Student: The binder covers an acidic surface of parvalbumin, a calcium-binding protein of jawed vertebrates, formed by two loops and the helices beside them.

The target sequence is MSITDILTAADIASAVSQCSAVNSFCHKKFFTTCGLSKKSETDVKKVFKVLDQDQSGYIEDAELKLFLQSFSTGARELTEAETAAFLKAGDEDGDGMIGADEFWKLVSA

The starting minibinder is SPEAIALRNLVERLIKEAKSPELRNFLLDSLNVIDKYAGDELKVIELVGKLFREYGKDFYKKFKKEMREVKQAVRELARANQ

A model of the two together, with the target as the first chain:
């Protein structure tokens, strides 16, 4: 399934464009602009599955760095600082990974 | 495919290096999936992913270095099948 089955291309483009500048990424703003914050737990977890390319159930720093590219293939990588902040916000137990439930909590907070 | 061969070679190497029976069991389970479903790379991705979920987060944290290597190889295989 594609992320555009859940989020509109226009909202995705807006969200990616708003964080195109290096170190401008804010996960809360991104979720709001792309429309993910308005979606059900089921839909948010479908997006999580797209982000979790190896189907392990957990996203780590290497995958988070590529976060924007899951929404737009030409998008930039997150910086180390942006990745660390994103991971810290979602990684409740400090293990360096974000699971589906943690991702849902992060989006719906 | 080269990505499937790379995954299999990595898993074999990690089995030879593994000092923990727990880690070796995960790697042997993974190798069995890879060999049983050789040629069906989408199934390999799905079932190795399932092994990560079944073994759980505490296992992953205990063997984080090895799990990150296997996870990366599975991601490369997944990207090659898009």
């Amino acid at each position: 399934m594609s992320i555009t089955d859940i989020l509109t291309a226009a909202d995705i483009a807006s969200a990616v464009s708003q964080c195109s500048a290096v170190n401008s990424f804010c996960h809360k703003k991104f979720f709001t602009t792309c429309g993910l914050s308005k979606k059900s737990e089921t839909d948010v977890k479908k997006v999580f599955k797209v982000l979790d390319q190896d189907q392990s159930g957990y996203i780590e720093d290497a995958e988070l760095k590529l976060f924007l590219q899951s929404f737009s293939t030409g998008a930039r990588e997150l910086t180390e600082a942006e990745t660390a902040a994103f991971l810290k916000a979602g990684d409740e137990d400090g293990d360096g990974m974000i699971g589906a439930d943690e991702f849902w909590k992060l989006v719906s907070a | 495919s080269p990505e499937a061969i790379a995954l299999r070679n990595l898993v074999e190497r990690l089995i030879k290096e593994a000092k923990s029976p727990e880690l070796r069991n995960f790697l042997l389970d993974s190798l069995n999936v890879i060999d049983k479903y050789a040629g069906d790379e989408l199934k390999v991705i799905e079932l190795v992913g399932k092994l990560f979920r079944e073994y759980g987060k505490d296992f992953y944290k205990k063997f984080k270095k090895e799990m990150r290597e296997v996870k990366q190889a599975v991601r490369e295989l997944a990207r090659a099948n898009q």

How should I read the comparisons?

Tutor: Every complex here is a computed model, so each outcome is a prediction rather than a measurement. Each candidate is compared with the parent sequence, the best design up to that point. Edits are always to the binder.

Student: Take K57R, in helix 4. The lysine forms salt bridges with target D93, D95 and E102 and lies against Y58 and M97.

Tutor: It scores above the start and becomes the parent sequence. Arginine pairs with D95 and E102 and hydrogen-bonds to the M97 backbone, while binder R79 gains a hydrogen bond to target Q53. The broad guanidinium group probably suits this oxygen-rich site.

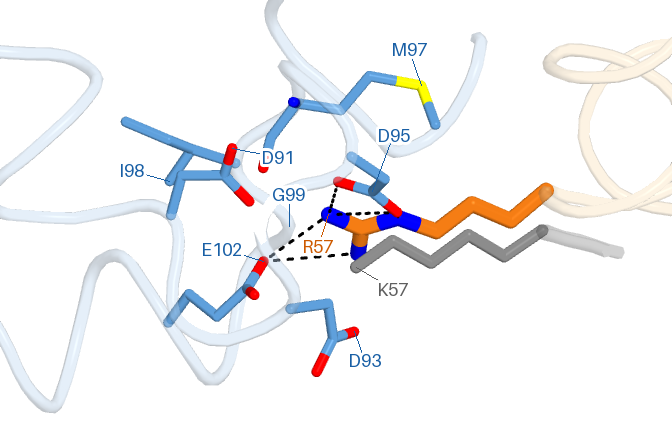
K57R near target D95, M97 and E102, with the old side chain gray, the new one orange and target residues blue. Dashes in these pictures mark polar contacts in a single prediction; the text goes by what most predictions agree on, which may be fewer bonds.

Student: What about R75V, in helix 5, where arginine pairs with target D54, E60 and E63?

Tutor: That scores below the parent sequence and is dropped. Valine touches D54 and E63 but has no charge to offer them, the likely cost. Binder R68 also loses its salt bridge to E60, and R79 its bond to Q53.

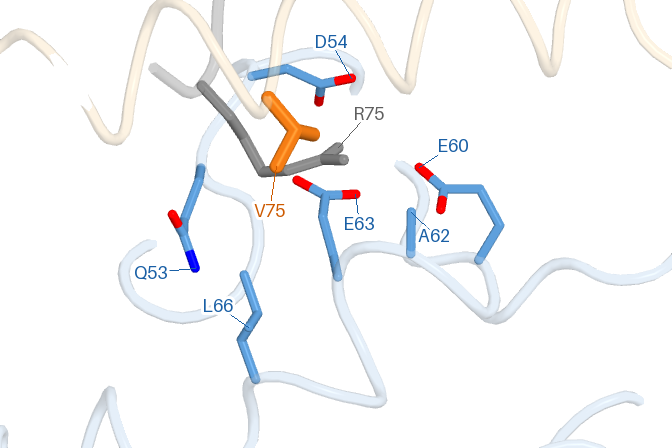
R75V near target D54, E60 and E63.

Student: I45M and F52D come together in helix 3. I45 grazes target Q53, D54 and Q55, and F52 rests on S56.

Tutor: The candidate is far inferior by the score, with no reliable placement on the target. A new negative charge may be repelled by this acidic surface, but the two edits cannot be separated.

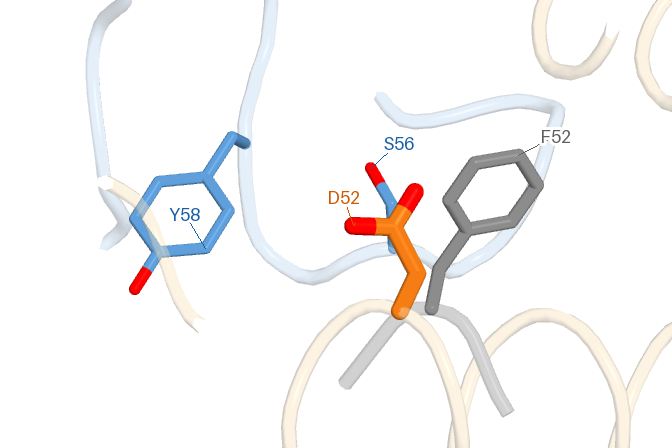
F52D near target S56 and Y58.

Student: And F52Y with K61E? Besides F52 on target S56, this involves K61 in helix 4, which lies against target D95.

Tutor: It scores far below the parent sequence, and its docking is uncertain. Glutamate beside D95 could be repulsive, though the tyrosine may contribute too.

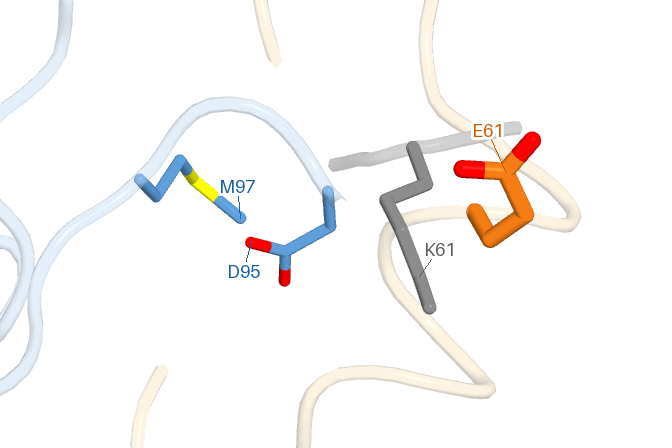
K61E near target D95 and M97.

Student: Next are Y60L and K71R. Binder Y60 sits on target Y58 and M97. K71, in helix 5, pairs with D54 and E63 and hydrogen-bonds to S56 and the Y58 backbone.

Tutor: This candidate is superior by the score, so both edits carry forward. Leucine keeps the contacts with Y58 and M97. Arginine keeps the hydrogen bonds and pairs with D54 and E60. It may span the loop's oxygens better, but neither edit can take the credit alone.

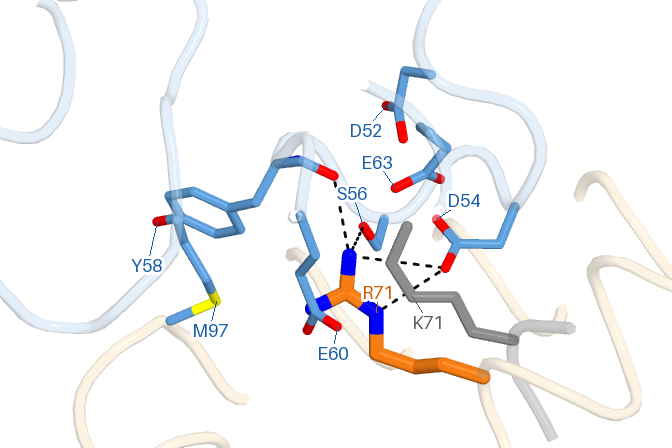
K71R near target D54, S56, Y58, E60 and E63.

Student: How does R53Y fare? This helix 3 arginine hydrogen-bonds to the backbone of target Q55 and lies along S56 and G57.

Tutor: Far below the parent sequence. Tyrosine only brushes S56, and the backbone bond is gone. A rigid ring presumably cannot follow the loop as flexible arginine does.

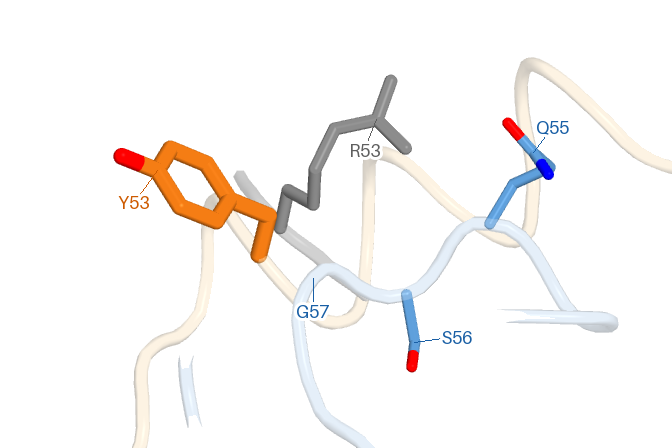
R53Y near target Q55, S56 and G57.

Student: G49M changes a helix 3 glycine that makes only faint contact with target D54, Q55 and S56.

Tutor: It is far inferior by the score, and no dependable complex emerges. Having no side chain probably lets glycine approach the loop, where methionine would crowd it.

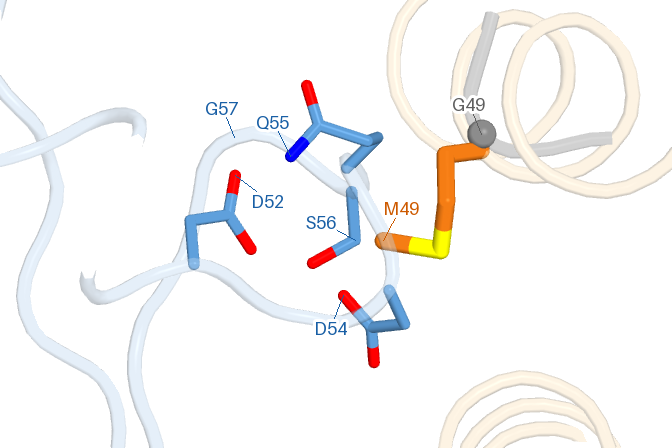
G49M laid onto the earlier design's pose, near target D54, Q55 and S56.

Student: What of F52Q, replacing the ring that rests on target S56?

Tutor: It scores about level with the parent sequence, which stays in place. Glutamine also rests on S56, so that contact apparently needs no aromatic ring.

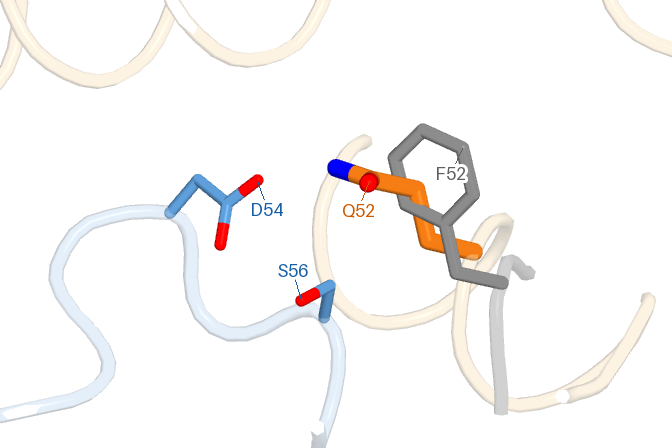
F52Q near target D54 and S56.

Student: R68H and R79L are both in helix 5. R68 pairs with target E60 and D61, and R79 hydrogen-bonds to Q53.

Tutor: Together they score far below the parent sequence. Histidine hardly reaches E60, and leucine finds no lasting contact. Lost charge and reach are plausible causes, though each edit's share is unknown.

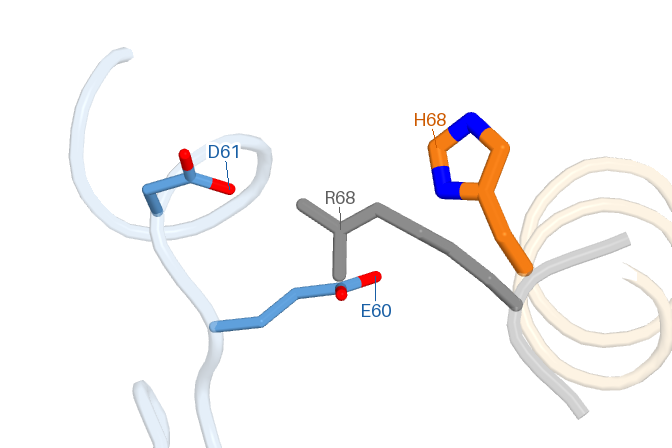
R68H near target E60 and D61.

Student: R71S replaces the arginine that engages target D54, E60, S56 and the Y58 backbone.

Tutor: The score puts it far below the parent sequence, with no trustworthy binding pose. Serine is probably too short to reach those partners, and it is uncharged.

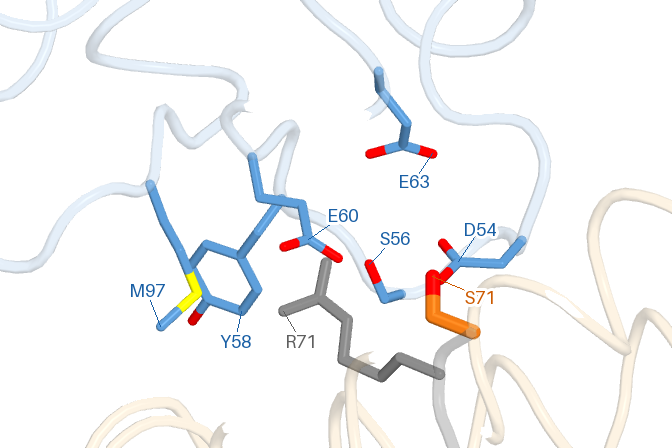
R71S near target D54, S56, Y58 and E60.

Student: And V74Y, where a helix 5 valine sits against target D54?

Tutor: That candidate is far inferior by the score, and its position on the target is unresolved. The space beside D54 may be too tight for a ring.

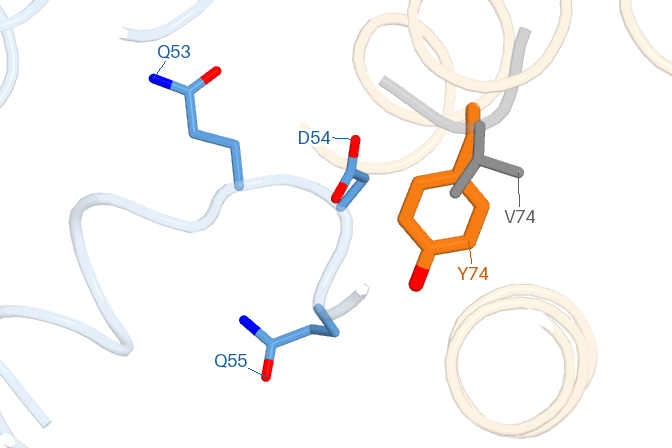
V74Y near target Q53, D54 and Q55.

Student: R68Y comes with V74T, changing the partner of target E60 and D61 and the valine against D54.

Tutor: The pair scores far below the parent sequence and yields no convincing complex. Tyrosine cannot form salt bridges, and threonine makes a nonpolar contact polar. Either could be responsible.

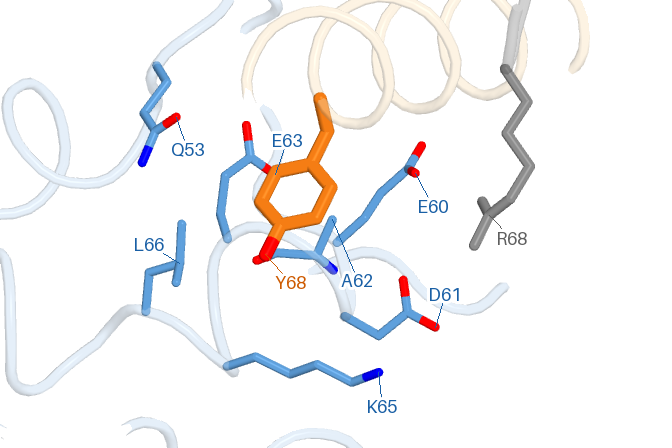
R68Y laid onto the earlier design's pose, near target E60 and D61.

Student: Now R57Q with R75Y. In the current parent sequence, R57 pairs with target D91, D93, D95 and E102 and bonds to the M97 backbone. R75 pairs with D54, E60 and E63.

Tutor: By the score this is far inferior, and the docking is unreliable. Removing positive charge from both acidic clusters at once is the likely reason.

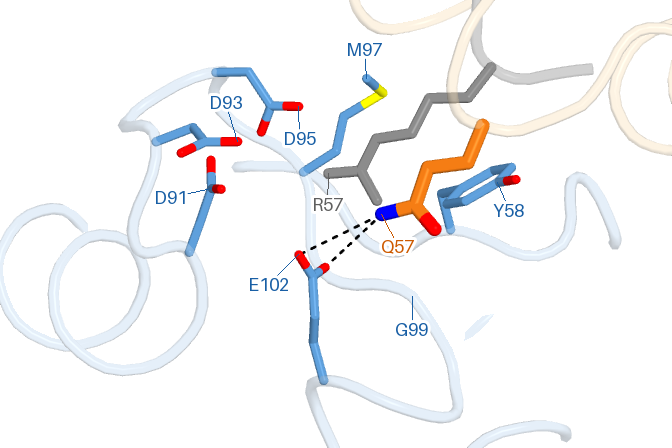
R57Q near target D91, D93, D95 and E102.

Student: What happens with K61Y, at the lysine against target D95?

Tutor: It scores far below the parent sequence, without a well-defined pose. Lysine's modest contact does not fully explain that. Its charge may matter near D95, which would also fit the candidate containing K61E.

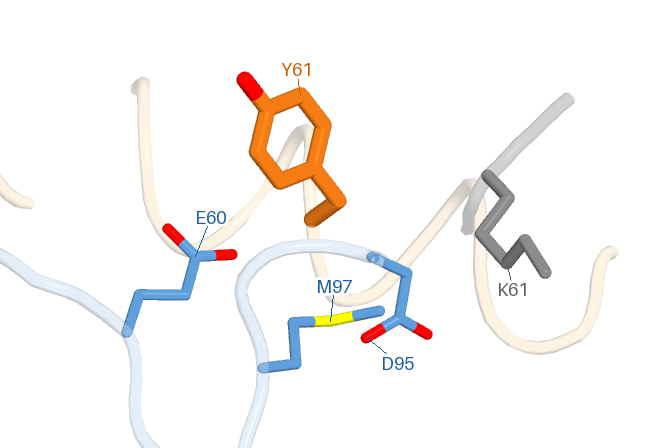
K61Y laid onto the earlier design's pose, near target E60, D95 and M97.

Student: R71D puts aspartate where arginine meets target D54, E60, S56 and Y58.

Tutor: The result is far inferior by the score, and the binder has no clear placement. Like serine, aspartate lacks reach and positive charge, and it probably repels the nearby acids as well.

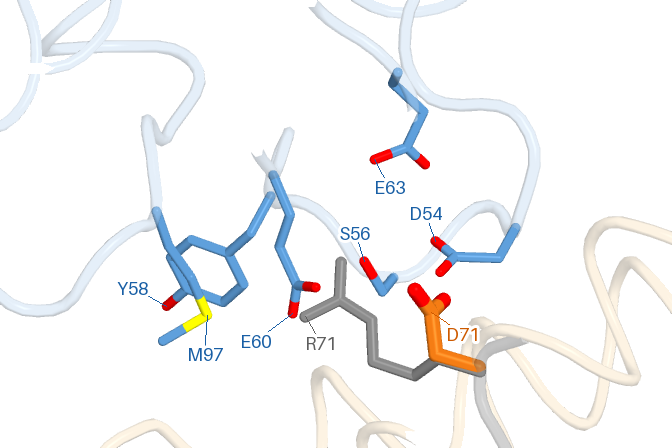
R71D laid onto the earlier design's pose, near target D54, S56, E60 and E63.

Student: How about R79I, at the arginine that hydrogen-bonds to target Q53?

Tutor: It scores below the parent sequence. Isoleucine only skims Q53 and cannot hydrogen-bond through its side chain, so a polar or positive group seems useful here.

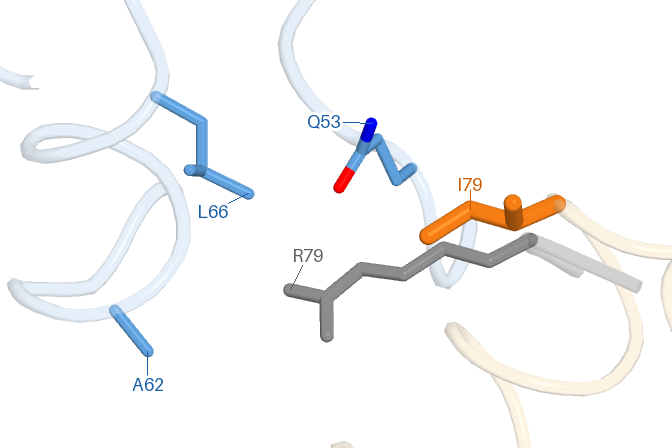
R79I near target Q53, A62 and L66.

Student: V74H changes the valine next to target D54.

Tutor: This one scores far below the parent sequence, and no credible pose results. As with tyrosine, a ring seems too bulky for the spot.

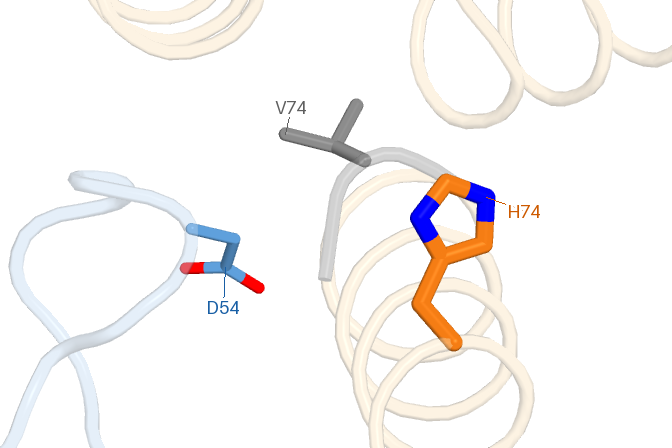
V74H laid onto the earlier design's pose, near target D54.

Student: And F63H? This phenylalanine lies in a binder loop and has no consistent contact with the target.

Tutor: It is far superior by the score and becomes the parent sequence. Histidine has no consistent target contact either, so the contacts do not explain the gain. An effect on the loop between helices 4 and 5 is possible, but speculative.

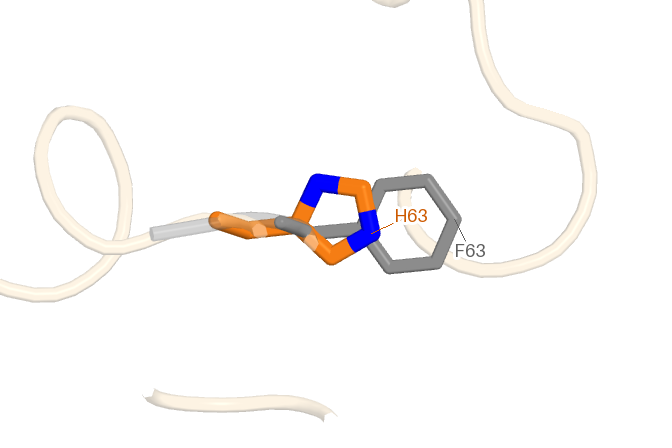
F63H, with no target residue close enough to be drawn.

Student: Which design is best overall?

Tutor: The one carrying K57R, Y60L, F63H and K71R. It scores far above the start, and its interface is predicted with confidence.

Its sequence is SPEAIALRNLVERLIKEAKSPELRNFLLDSLNVIDKYAGDELKVIELVGKLFREYGRDFLKKHKKEMREVRQAVRELARANQ

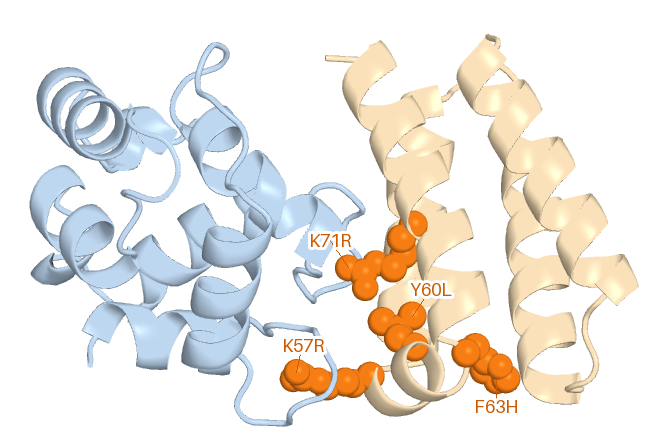
The whole final complex, with the target pale blue, the binder pale orange and side chains that differ from the start as orange spheres.

Student: So what does this target want from a binder?

Tutor: The predictions favor long, positive side chains facing its acidic clusters. Binder R57 engages target D91, D93, D95 and E102, while R71 and R75 share D54, E60 and E63. Around them, binder R53 bonds to the target's Q55 backbone, R68 pairs with D61, and K61 lies against D95. R79 also seems worth keeping, although its bond to target Q53 is absent from the final model.

Elsewhere on the binder, they favor glycine at 49 and compact valine at 74. Leucine at 60 is enough to cover target Y58 and M97, position 52 accepts phenylalanine or glutamine, and histidine is preferred to phenylalanine at 63 for reasons unknown. They disfavor acidic side chains facing this surface, short or uncharged replacements for the interface arginines, and added bulk where the binder lies close against the target's loop around D54.